# Fitting a helical minibinder to the loops of Tse2

This site on Tse2, a toxin from *Pseudomonas aeruginosa*, posed an awkward chemical problem. It consisted mostly of loops, where small hydrophobic patches lay among exposed backbone and charged side chains, so a binder had to bury the greasy parts without stranding the polar ones. All structures and binding outcomes described here were computed, not measured.

Target sequence: MSYDYEKTSLTLYRAVFKANYDGDVGRYLHPDKELAEAAEVAPLLHPTFDSPNTPGVPARAPDIVAGRDGLYAPDTGGTSVFDRAGVLRRADGDFVIPDGTDIPPDLKVKQDSYNKRLQATHYTIMPAKPMYREVLMGQLDNFVRNAIRRQWEKARGL

Starting binder, with 63 residues and three helices: MPETKAERLERIRERLWEAWRRARSNPALGGQISYIASLFPVLAAAEDEDDDDWEQEILDLLQ

Co-folded model of the target and the binder:
């Protein structure tokens, strides 16, 4: 017996700034078969959990905030994606989450607002229920794996 | 009297922080937290842009 998962209803784009990662994440802009089969993936969908204090770079607000119990809940922020590529002009490219990508059951994708200046609709990938940071990070990594596999399905006509 | 470009961008950045704090504190605005946060890198890239209506965009986020 197979279980059906909720799937993305449109293609979503996650801006990638290579400088934010320790490894070379350029492969995720054009994933290959090896990457589609990898057990570990780069943390491309992790939100900013804290306000970074980087010299010479203005501080920014976190993308998501835990409650007093240390749990990240629905509607407390999440990972920003857009329905259009190239929205953040200084990004090195976009990681693509195609339409029909399995959404891990503990996550949800919520439509937020259309941004007139960016000419794109913002979506938030967020916890579907309260969870610890490490659990959220693991579910987001599963979403990356699902998106890469879906890209390969579409390339093969499946 | 006239604001420099740097002073204008810093004022807009302060308004983004206020909008984020409001969204964090108000459950009805919880869906705006990551959206507001995502505008910080957009503002940082806007140093060369003269005609953005940032004030209206921020006001729209808070309703």
């Amino acid at each position: 017996m197979s279980y059906d998962y909720e799937k993305t209803s449109l293609t979503l784009y996650r801006a990638v700034f290579k400088a934010n990662y320790d490894g070379d994440v350029g492969r995720y802009l054009h994933p290959d078969k090896e990457l589609a089969e990898a057990a570990e993936v780069a943390p491309l969908l992790h939100p900013t959990f804290d306000s970074p204090n980087t010299p010479g770079v203005p501080a920014r607000a976190p993308d998501i905030v835990a409650g007093r119990d240390g749990l990240y809940a629905p509607d407390t922020g999440g990972t920003s994606v857009f329905d259009r590529a190239g929205v953040l002009r200084r990004a090195d490219g976009d990681f693509v989450i195609p339409d029909g990508t399995d959404i891990p059951p503990d996550l949800k994708v919520k439509q937020d607002s259309y941004n007139k200046r960016l000419q794109a609709t913002h979506y938030t990938i967020m916890p579907a229920k309260p969870m610890y940071r490490e659990v959220l990070m693991g579910q987001l990594d599963n979403f990356v794996r699902n998106a890469i596999r879906r890209q390969w399905e579409k390339a093969r006509g499946l | 009297m006239p604001e420099t470009k740097a002073e204008r961008l810093e004022r807009i950045r302060e308004r983004l922080w206020e909008a984020w704090r409001r969204a964090r504190s108000n459950p009805a605005l919880g869906g705006q937290i990551s959206y507001i946060a995502s505008l910080f890198p957009v503002l940082a890239a806007a140093e060369d842009e003269d005609d953005d209506d940032w004030e209206q965009e921020i006001l729209d986020l808070l309703q």

Binder helix 1 lay along the target loop from Ala59 to Val65, helix 2 crossed the middle of the site, and helix 3 reached target Asn115 and Arg117. Each mutant was made from the running best binder and compared with it.

## Helix 2 and its flanks

The first mutant changed glutamate 14 to arginine and proline 41 to aspartate. Glu14 had no steady partner, and Pro41 only grazed target Arg60. The pair was predicted to be helpful and was kept. Asp41 formed a salt bridge with Arg60, while Arg14 stayed free. The bridge and the removal of a proline from a helix were plausible causes, though neither mutation was tested alone.

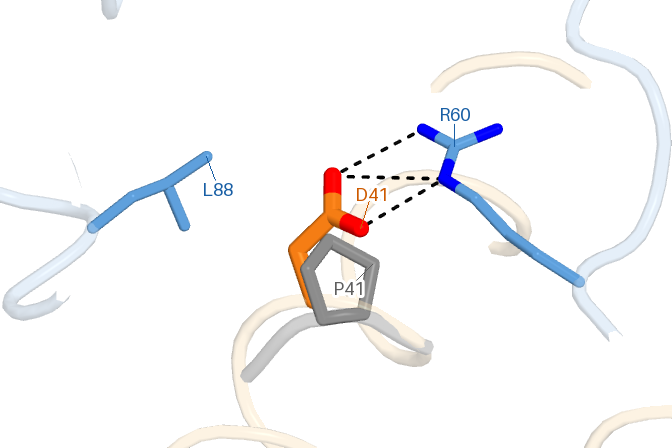
Proline 41 to aspartate beside target Arg60 and Leu88, with the old side chain gray, the new one orange and target residues blue. In every panel, a dashed line is a polar contact in that particular model; only those that persist from model to model count as bonds in the text.

Next came glycine 30 to serine, tyrosine 35 to histidine and leucine 61 to histidine. Gly30 had skimmed target Asp75 to Gly77, Tyr35 had rested on target Ser113 and His122 and hydrogen-bonded to Asn115, and Leu61 had also touched Asn115. The combination was predicted to be very harmful and was dropped. No reliable pose emerged, so contacts could not explain it.

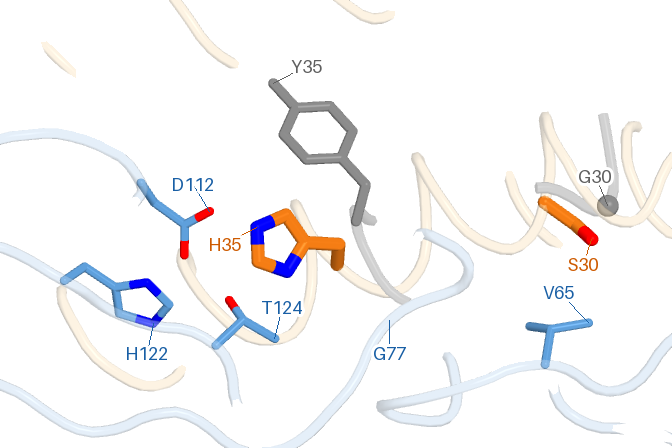
Tyrosine 35 to histidine and glycine 30 to serine, with the old binder laid onto the new pose, near target Gly77, Asp112 and His122.

Glycine 30 to serine returned with arginine 15 to leucine and arginine 24 to valine. Arg15 had no steady contact, whereas Arg24 lay against target Val65. These mutations were predicted to be harmless, with no gain, and were not kept. Val24 and Ser30 only brushed the target, suggesting that little depended on the long arginine at 24.

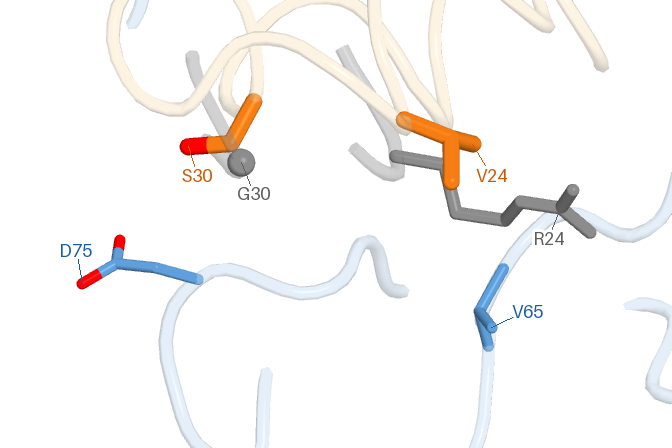
Glycine 30 to serine and arginine 24 to valine, with target Val65 and Asp75.

Serine 34 to threonine was paired with aspartate 41 to tyrosine. Ser34 had touched target Gly78 and hydrogen-bonded to Thr124, and Asp41 had held target Arg60. The predicted effect was neutral, and the running best stood. Thr34 hydrogen-bonded to the target backbone at Asp63 and Gly78, while Tyr41 covered target Phe17, Arg60 and Leu88. Losing the salt bridge and the packing of binder Ile33 may have cancelled those gains.

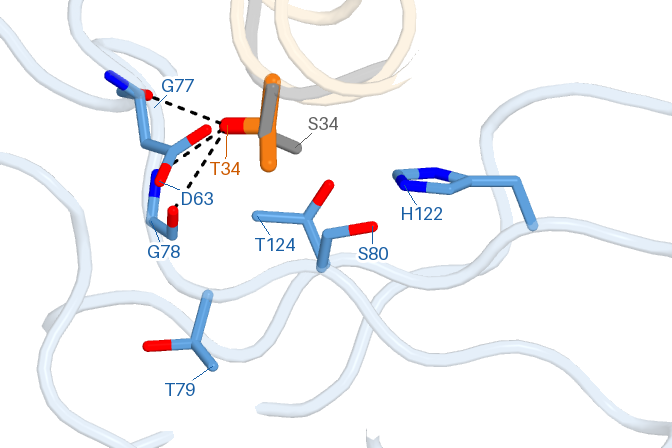
Serine 34 to threonine among target Asp63, Gly78, Ser80 and Thr124.

Tyrosine 35 to histidine and leucine 61 to histidine again replaced two partners of target Asn115, now alongside glutamate 3 to leucine, in a loop off the interface. This mutant was predicted to be helpful and became the running best. His35 settled against target Phe82 and His122, and His61 against Leu118, perhaps a better fit for compact rings. The contacts did not explain why the same histidines had fared so differently with Ser30 and Glu3.

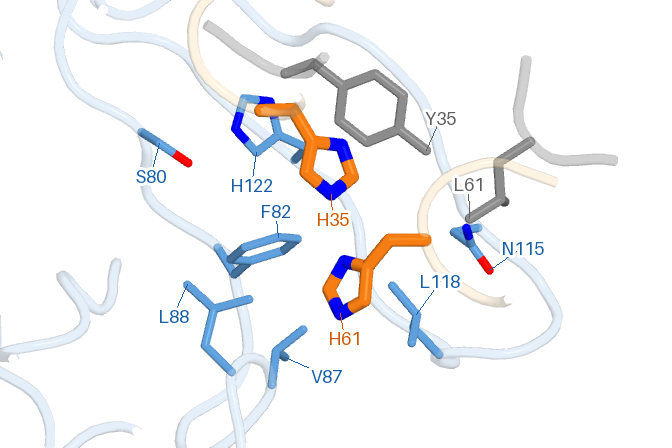
Tyrosine 35 to histidine and leucine 61 to histidine, with target Phe82, Asn115, Leu118 and His122.

## The ring contacts and the Val65 edge of Tse2

The following mutant combined tryptophan 17 to histidine, serine 34 to leucine and leucine 39 to tryptophan. Trp17 had spread over target Val57, Pro58, Arg60 and Ala61, Ser34 had bonded to target Thr124, and Leu39 had scarcely reached target Leu88. Predicted to be very harmful, the set was discarded. It gave no dependable pose, and either a smaller ring at 17 or crowding along helix 2 could have been responsible.

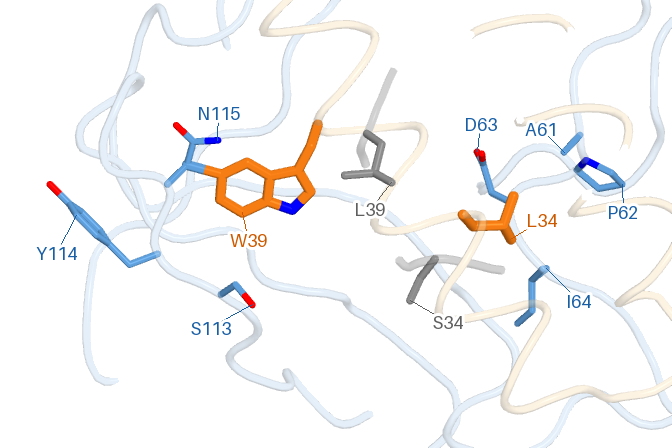
Serine 34 to leucine and leucine 39 to tryptophan, with the old binder overlaid on the new pose, near target Pro62, Asp63 and Tyr114.

Histidine 35 to tyrosine, aspartate 41 to proline and histidine 61 to leucine restored starting residues. The outgoing side chains had met target Phe82 and His122, Phe17 and Arg60, and Leu118, respectively. The reversal was predicted to be strongly harmful and was rejected. The binder could no longer be placed with confidence, which suggested that it relied on at least one of these residues.

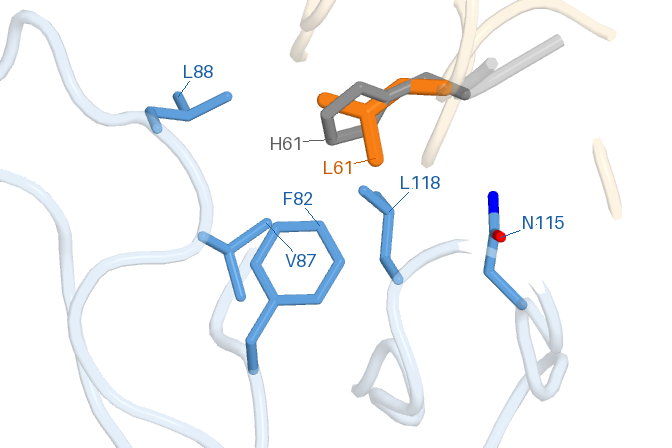
Histidine 61 to leucine, with target Phe82, Val87 and Leu118.

Arginine 21 to glutamine, arginine 24 to valine and glutamate 47 to lysine followed. Only Arg24 had a steady partner, target Val65. The mutations were predicted to be harmless but were not carried forward. Val24 just reached Val65 and the other two stayed free, as might be expected of peripheral positions.

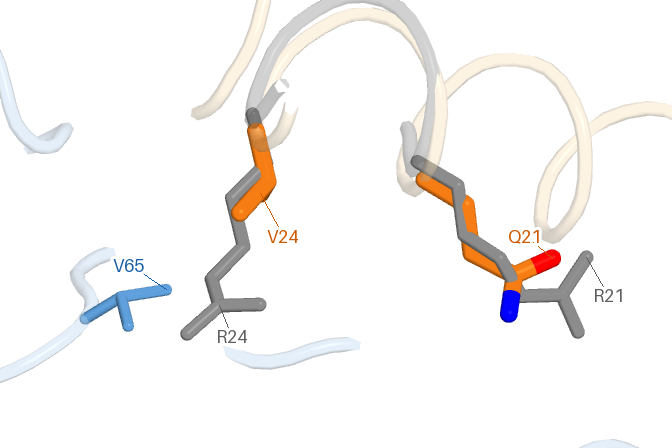
Arginine 24 to valine and arginine 21 to glutamine, with target Val65.

Another mutant carried proline 2 to glutamate, arginine 24 to alanine and histidine 61 to leucine. Pro2 had been free, Arg24 on target Val65 and His61 on target Leu118. The prediction was of severe harm, and the running best stayed. No trustworthy pose remained. Losing His61 was a feature shared with the earlier reversal, which cast suspicion on that mutation without isolating it.

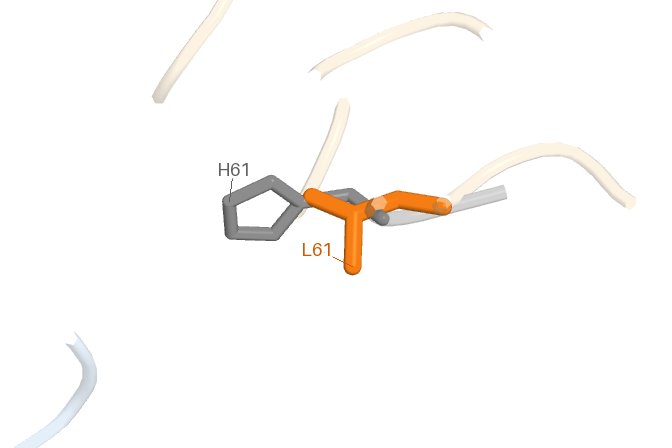
Histidine 61 to leucine, with the old binder laid onto the new pose and no target residue close enough to draw.

Arginine 24 to valine and glycine 30 to serine were then joined by aspartate 50 to proline. Arg24 had leaned on target Val65, Gly30 had grazed target Asp75 and Gly77, and Asp50 had no steady partner. This set was predicted to be slightly helpful, and all three were kept. Val24 held Val65, and Ser30 met Asp75. Pro50 made no steady contact, but binder Asp52 gained a salt bridge to target Arg90, and Asp53 to both Arg89 and Arg90, while binder Asp51 lost its own. The proline may have shaped this acidic loop to face the arginines.

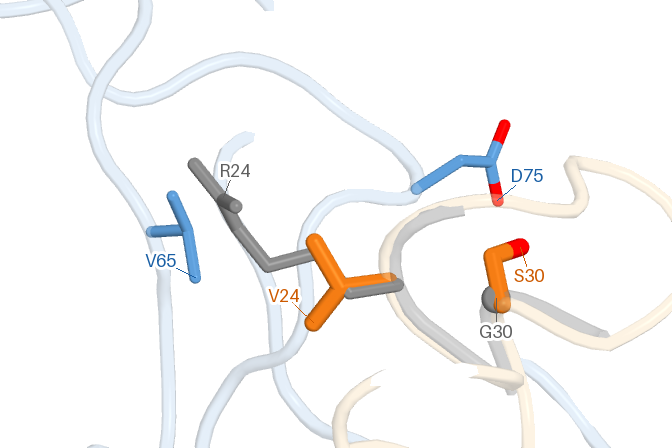
Arginine 24 to valine and glycine 30 to serine beside target Val65 and Asp75.

## The centre of the site and the Tse2 arginine pair

Serine 30 to histidine, serine 34 to histidine and alanine 37 to arginine all fell on helix 2. The old residues had touched target Asp75, the Gly78, Ser80 and Thr124 patch, and Asp63, respectively. The mutations were predicted to be very harmful and were dropped. The binder took a different pose, with His34 bonded to target Asp112. Arg37 made a salt bridge with Asp63 but approached the like charge of target Arg60. Added bulk and repulsion probably outweighed the new bonds.

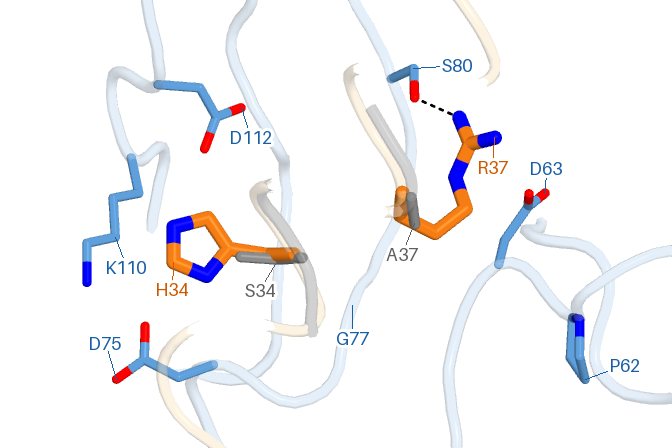
Serine 34 to histidine and alanine 37 to arginine, with the old binder overlaid on the new pose, near target Asp63, Ser80 and Asp112.

Histidine 35 to tyrosine, aspartate 41 to proline and histidine 61 to leucine were repeated on the newer running best. Their target partners were as before, except that His61 also touched Val87. Once more the reversal was predicted to be very harmful, left no credible pose and was rejected. The mutations gained in between apparently could not compensate.

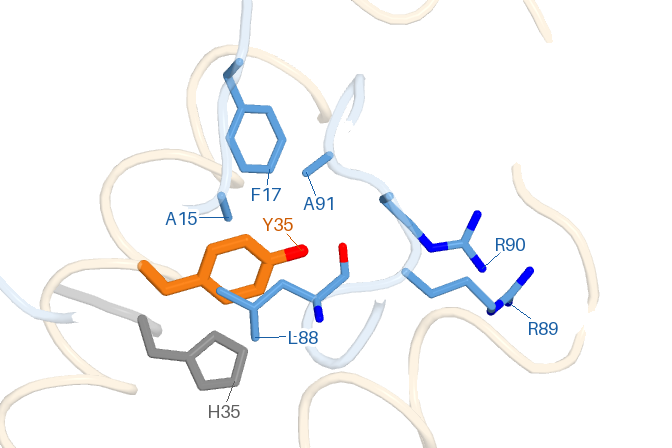
Histidine 35 to tyrosine, with the old binder laid onto the new pose, near target Phe17, Leu88 and Arg89.

The next mutant made serine 30 to asparagine, glutamate 49 to aspartate and glutamate 57 to tryptophan. Ser30 had touched target Asp75, Glu49 had paired with target Arg90, and Glu57 with both Arg89 and Arg90. The changes were predicted to be harmless and were not adopted. Asp49 bridged to Arg89, and Trp57 lay against target Leu88, Arg89 and Leu118, so new packing may have offset the lost charge pairs.

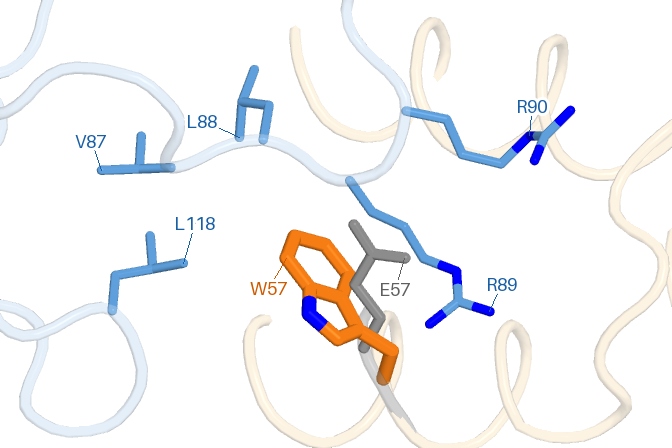
Glutamate 57 to tryptophan among target Leu88, Arg89, Arg90 and Leu118.

## The face formed by helices 1 and 2

Tryptophan 20 to tyrosine came with isoleucine 33 to threonine and histidine 35 to phenylalanine. Trp20 had covered target Ala61, Pro62 and Val65, Ile33 target Thr76 and Gly77, and His35 target Phe82 and His122. The mutant was predicted to be harmful and was set aside. Tyr20 kept a hydrogen bond to the Pro62 backbone but lost Val65, and Thr33 lost Thr76. Since Phe35 retained both partners, thinner packing at 20 and 33 was a likely cause, though the histidine's polarity might also have mattered.

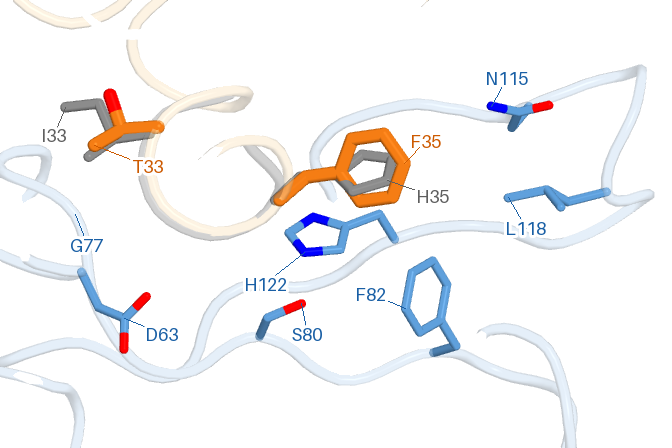
Histidine 35 to phenylalanine and isoleucine 33 to threonine, with target Gly77, Phe82 and His122.

Arginine 22 to glutamate and isoleucine 36 to valine altered residues without steady target contacts. They were predicted to be harmless, leaving the running best unchanged. Neither replacement engaged Tse2, which presumably explained the indifference.

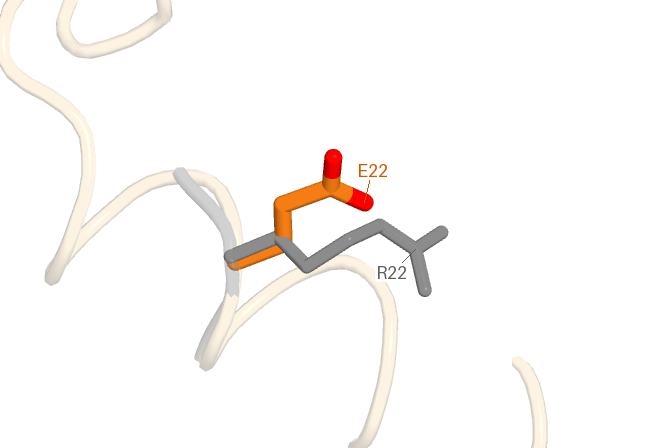
Arginine 22 to glutamate, with no target residue near enough to draw.

Arginine 14 to methionine was combined with alanine 37 to arginine. Arg14 had by now come to rest on target Val57, and Ala37 sat against target Asp63. The pair was predicted to be severely harmful and was discarded. Its pose was unresolved, but both mutants carrying Arg37 had fared badly, hinting that there was little room for a long cation there.

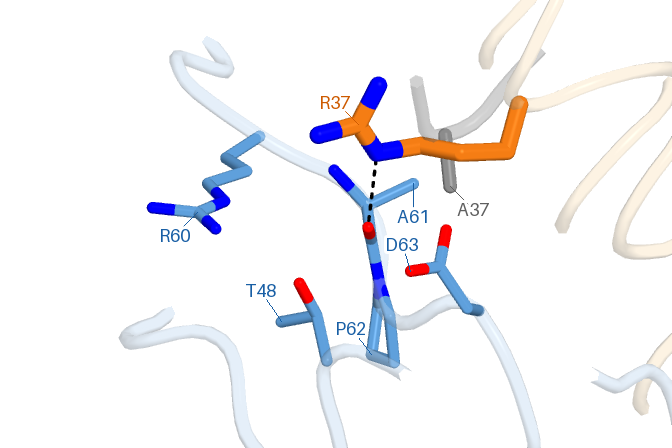
Alanine 37 to arginine, with target Arg60, Pro62 and Asp63.

Then came tryptophan 17 to arginine, glutamine 32 to aspartate and histidine 35 to phenylalanine. Trp17 had covered the target loop from Val57 to Ala61 and hydrogen-bonded to the Pro58 backbone, Gln32 had been free, and His35 had met target Phe82 and His122. Predicted to be harmful, these were not kept. Arg17 touched only Ala61, while Asp32 grazed target Ser113 and Phe35 held its partners. Losing the broad indole seemed the likeliest cause, although Phe35 had now appeared in two poorer mutants.

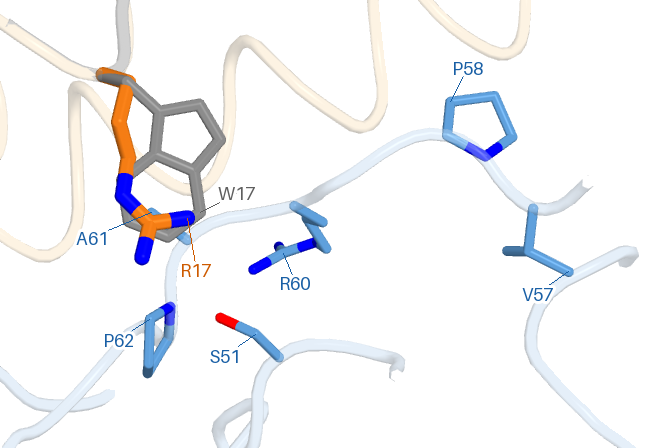
Tryptophan 17 to arginine beside target Val57, Pro58, Arg60 and Ala61.

Tryptophan 17 to lysine was tried with glycine 31 to arginine and alanine 46 to glutamate. Trp17 had covered that same loop, Gly31 had lain just within reach of target Asp112, His122 and Thr124, and Ala46 had touched target Arg90. The set was predicted to be very harmful and was rejected. Without a convincing pose, loss of the indole and crowding at 31 remained conjectures.

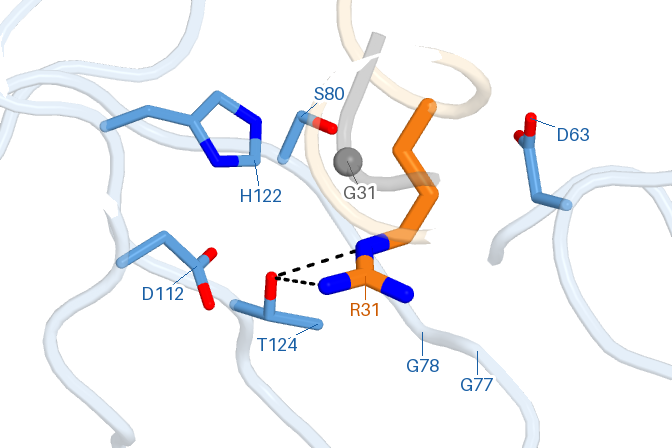
Glycine 31 to arginine, with the old binder overlaid on the new pose, near target Asp112, His122 and Thr124.

## The whole interface

The best design overall carried Leu3, Arg14, Val24, Ser30, His35, Asp41, Pro50 and His61. It was predicted to be far better than the start, with a confidently modelled interface.

Final sequence: MPLTKAERLERIRRRLWEAWRRAVSNPALSGQISHIASLFDVLAAAEDEPDDDWEQEILDHLQ

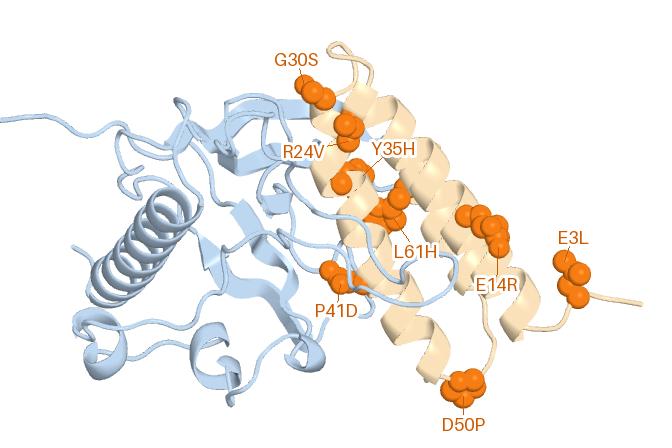
The final complex, with the target pale blue, the binder pale orange and side chains that differ from the start as orange spheres.

The predictions favored broad aromatic side chains over the target loop from Val57 to Val65, supplied by binder Trp17, Trp20 and Phe40, with both indoles also bonding to backbone. At the centre they favored Ile33 against target Thr76 and Gly77, with small residues at binder positions 31, 34 and 37. Position 34 suited a hydroxyl, from serine or threonine.

They also favored, as a group, His35 against target Phe82 and His122, His61 against target Val87 and Leu118, and Asp41 opposite target Arg60, although tyrosine was tolerated at 41. Binder acids at 49, 52, 53, 57 and 60 answered target Arg89, Arg90 and Arg117, with tryptophan an acceptable trade at 57.

The changes to avoid, each inferred from combined mutations, were replacing either tryptophan of helix 1, putting bulky or cationic side chains at the small central positions, and undoing the two histidines and Asp41 together.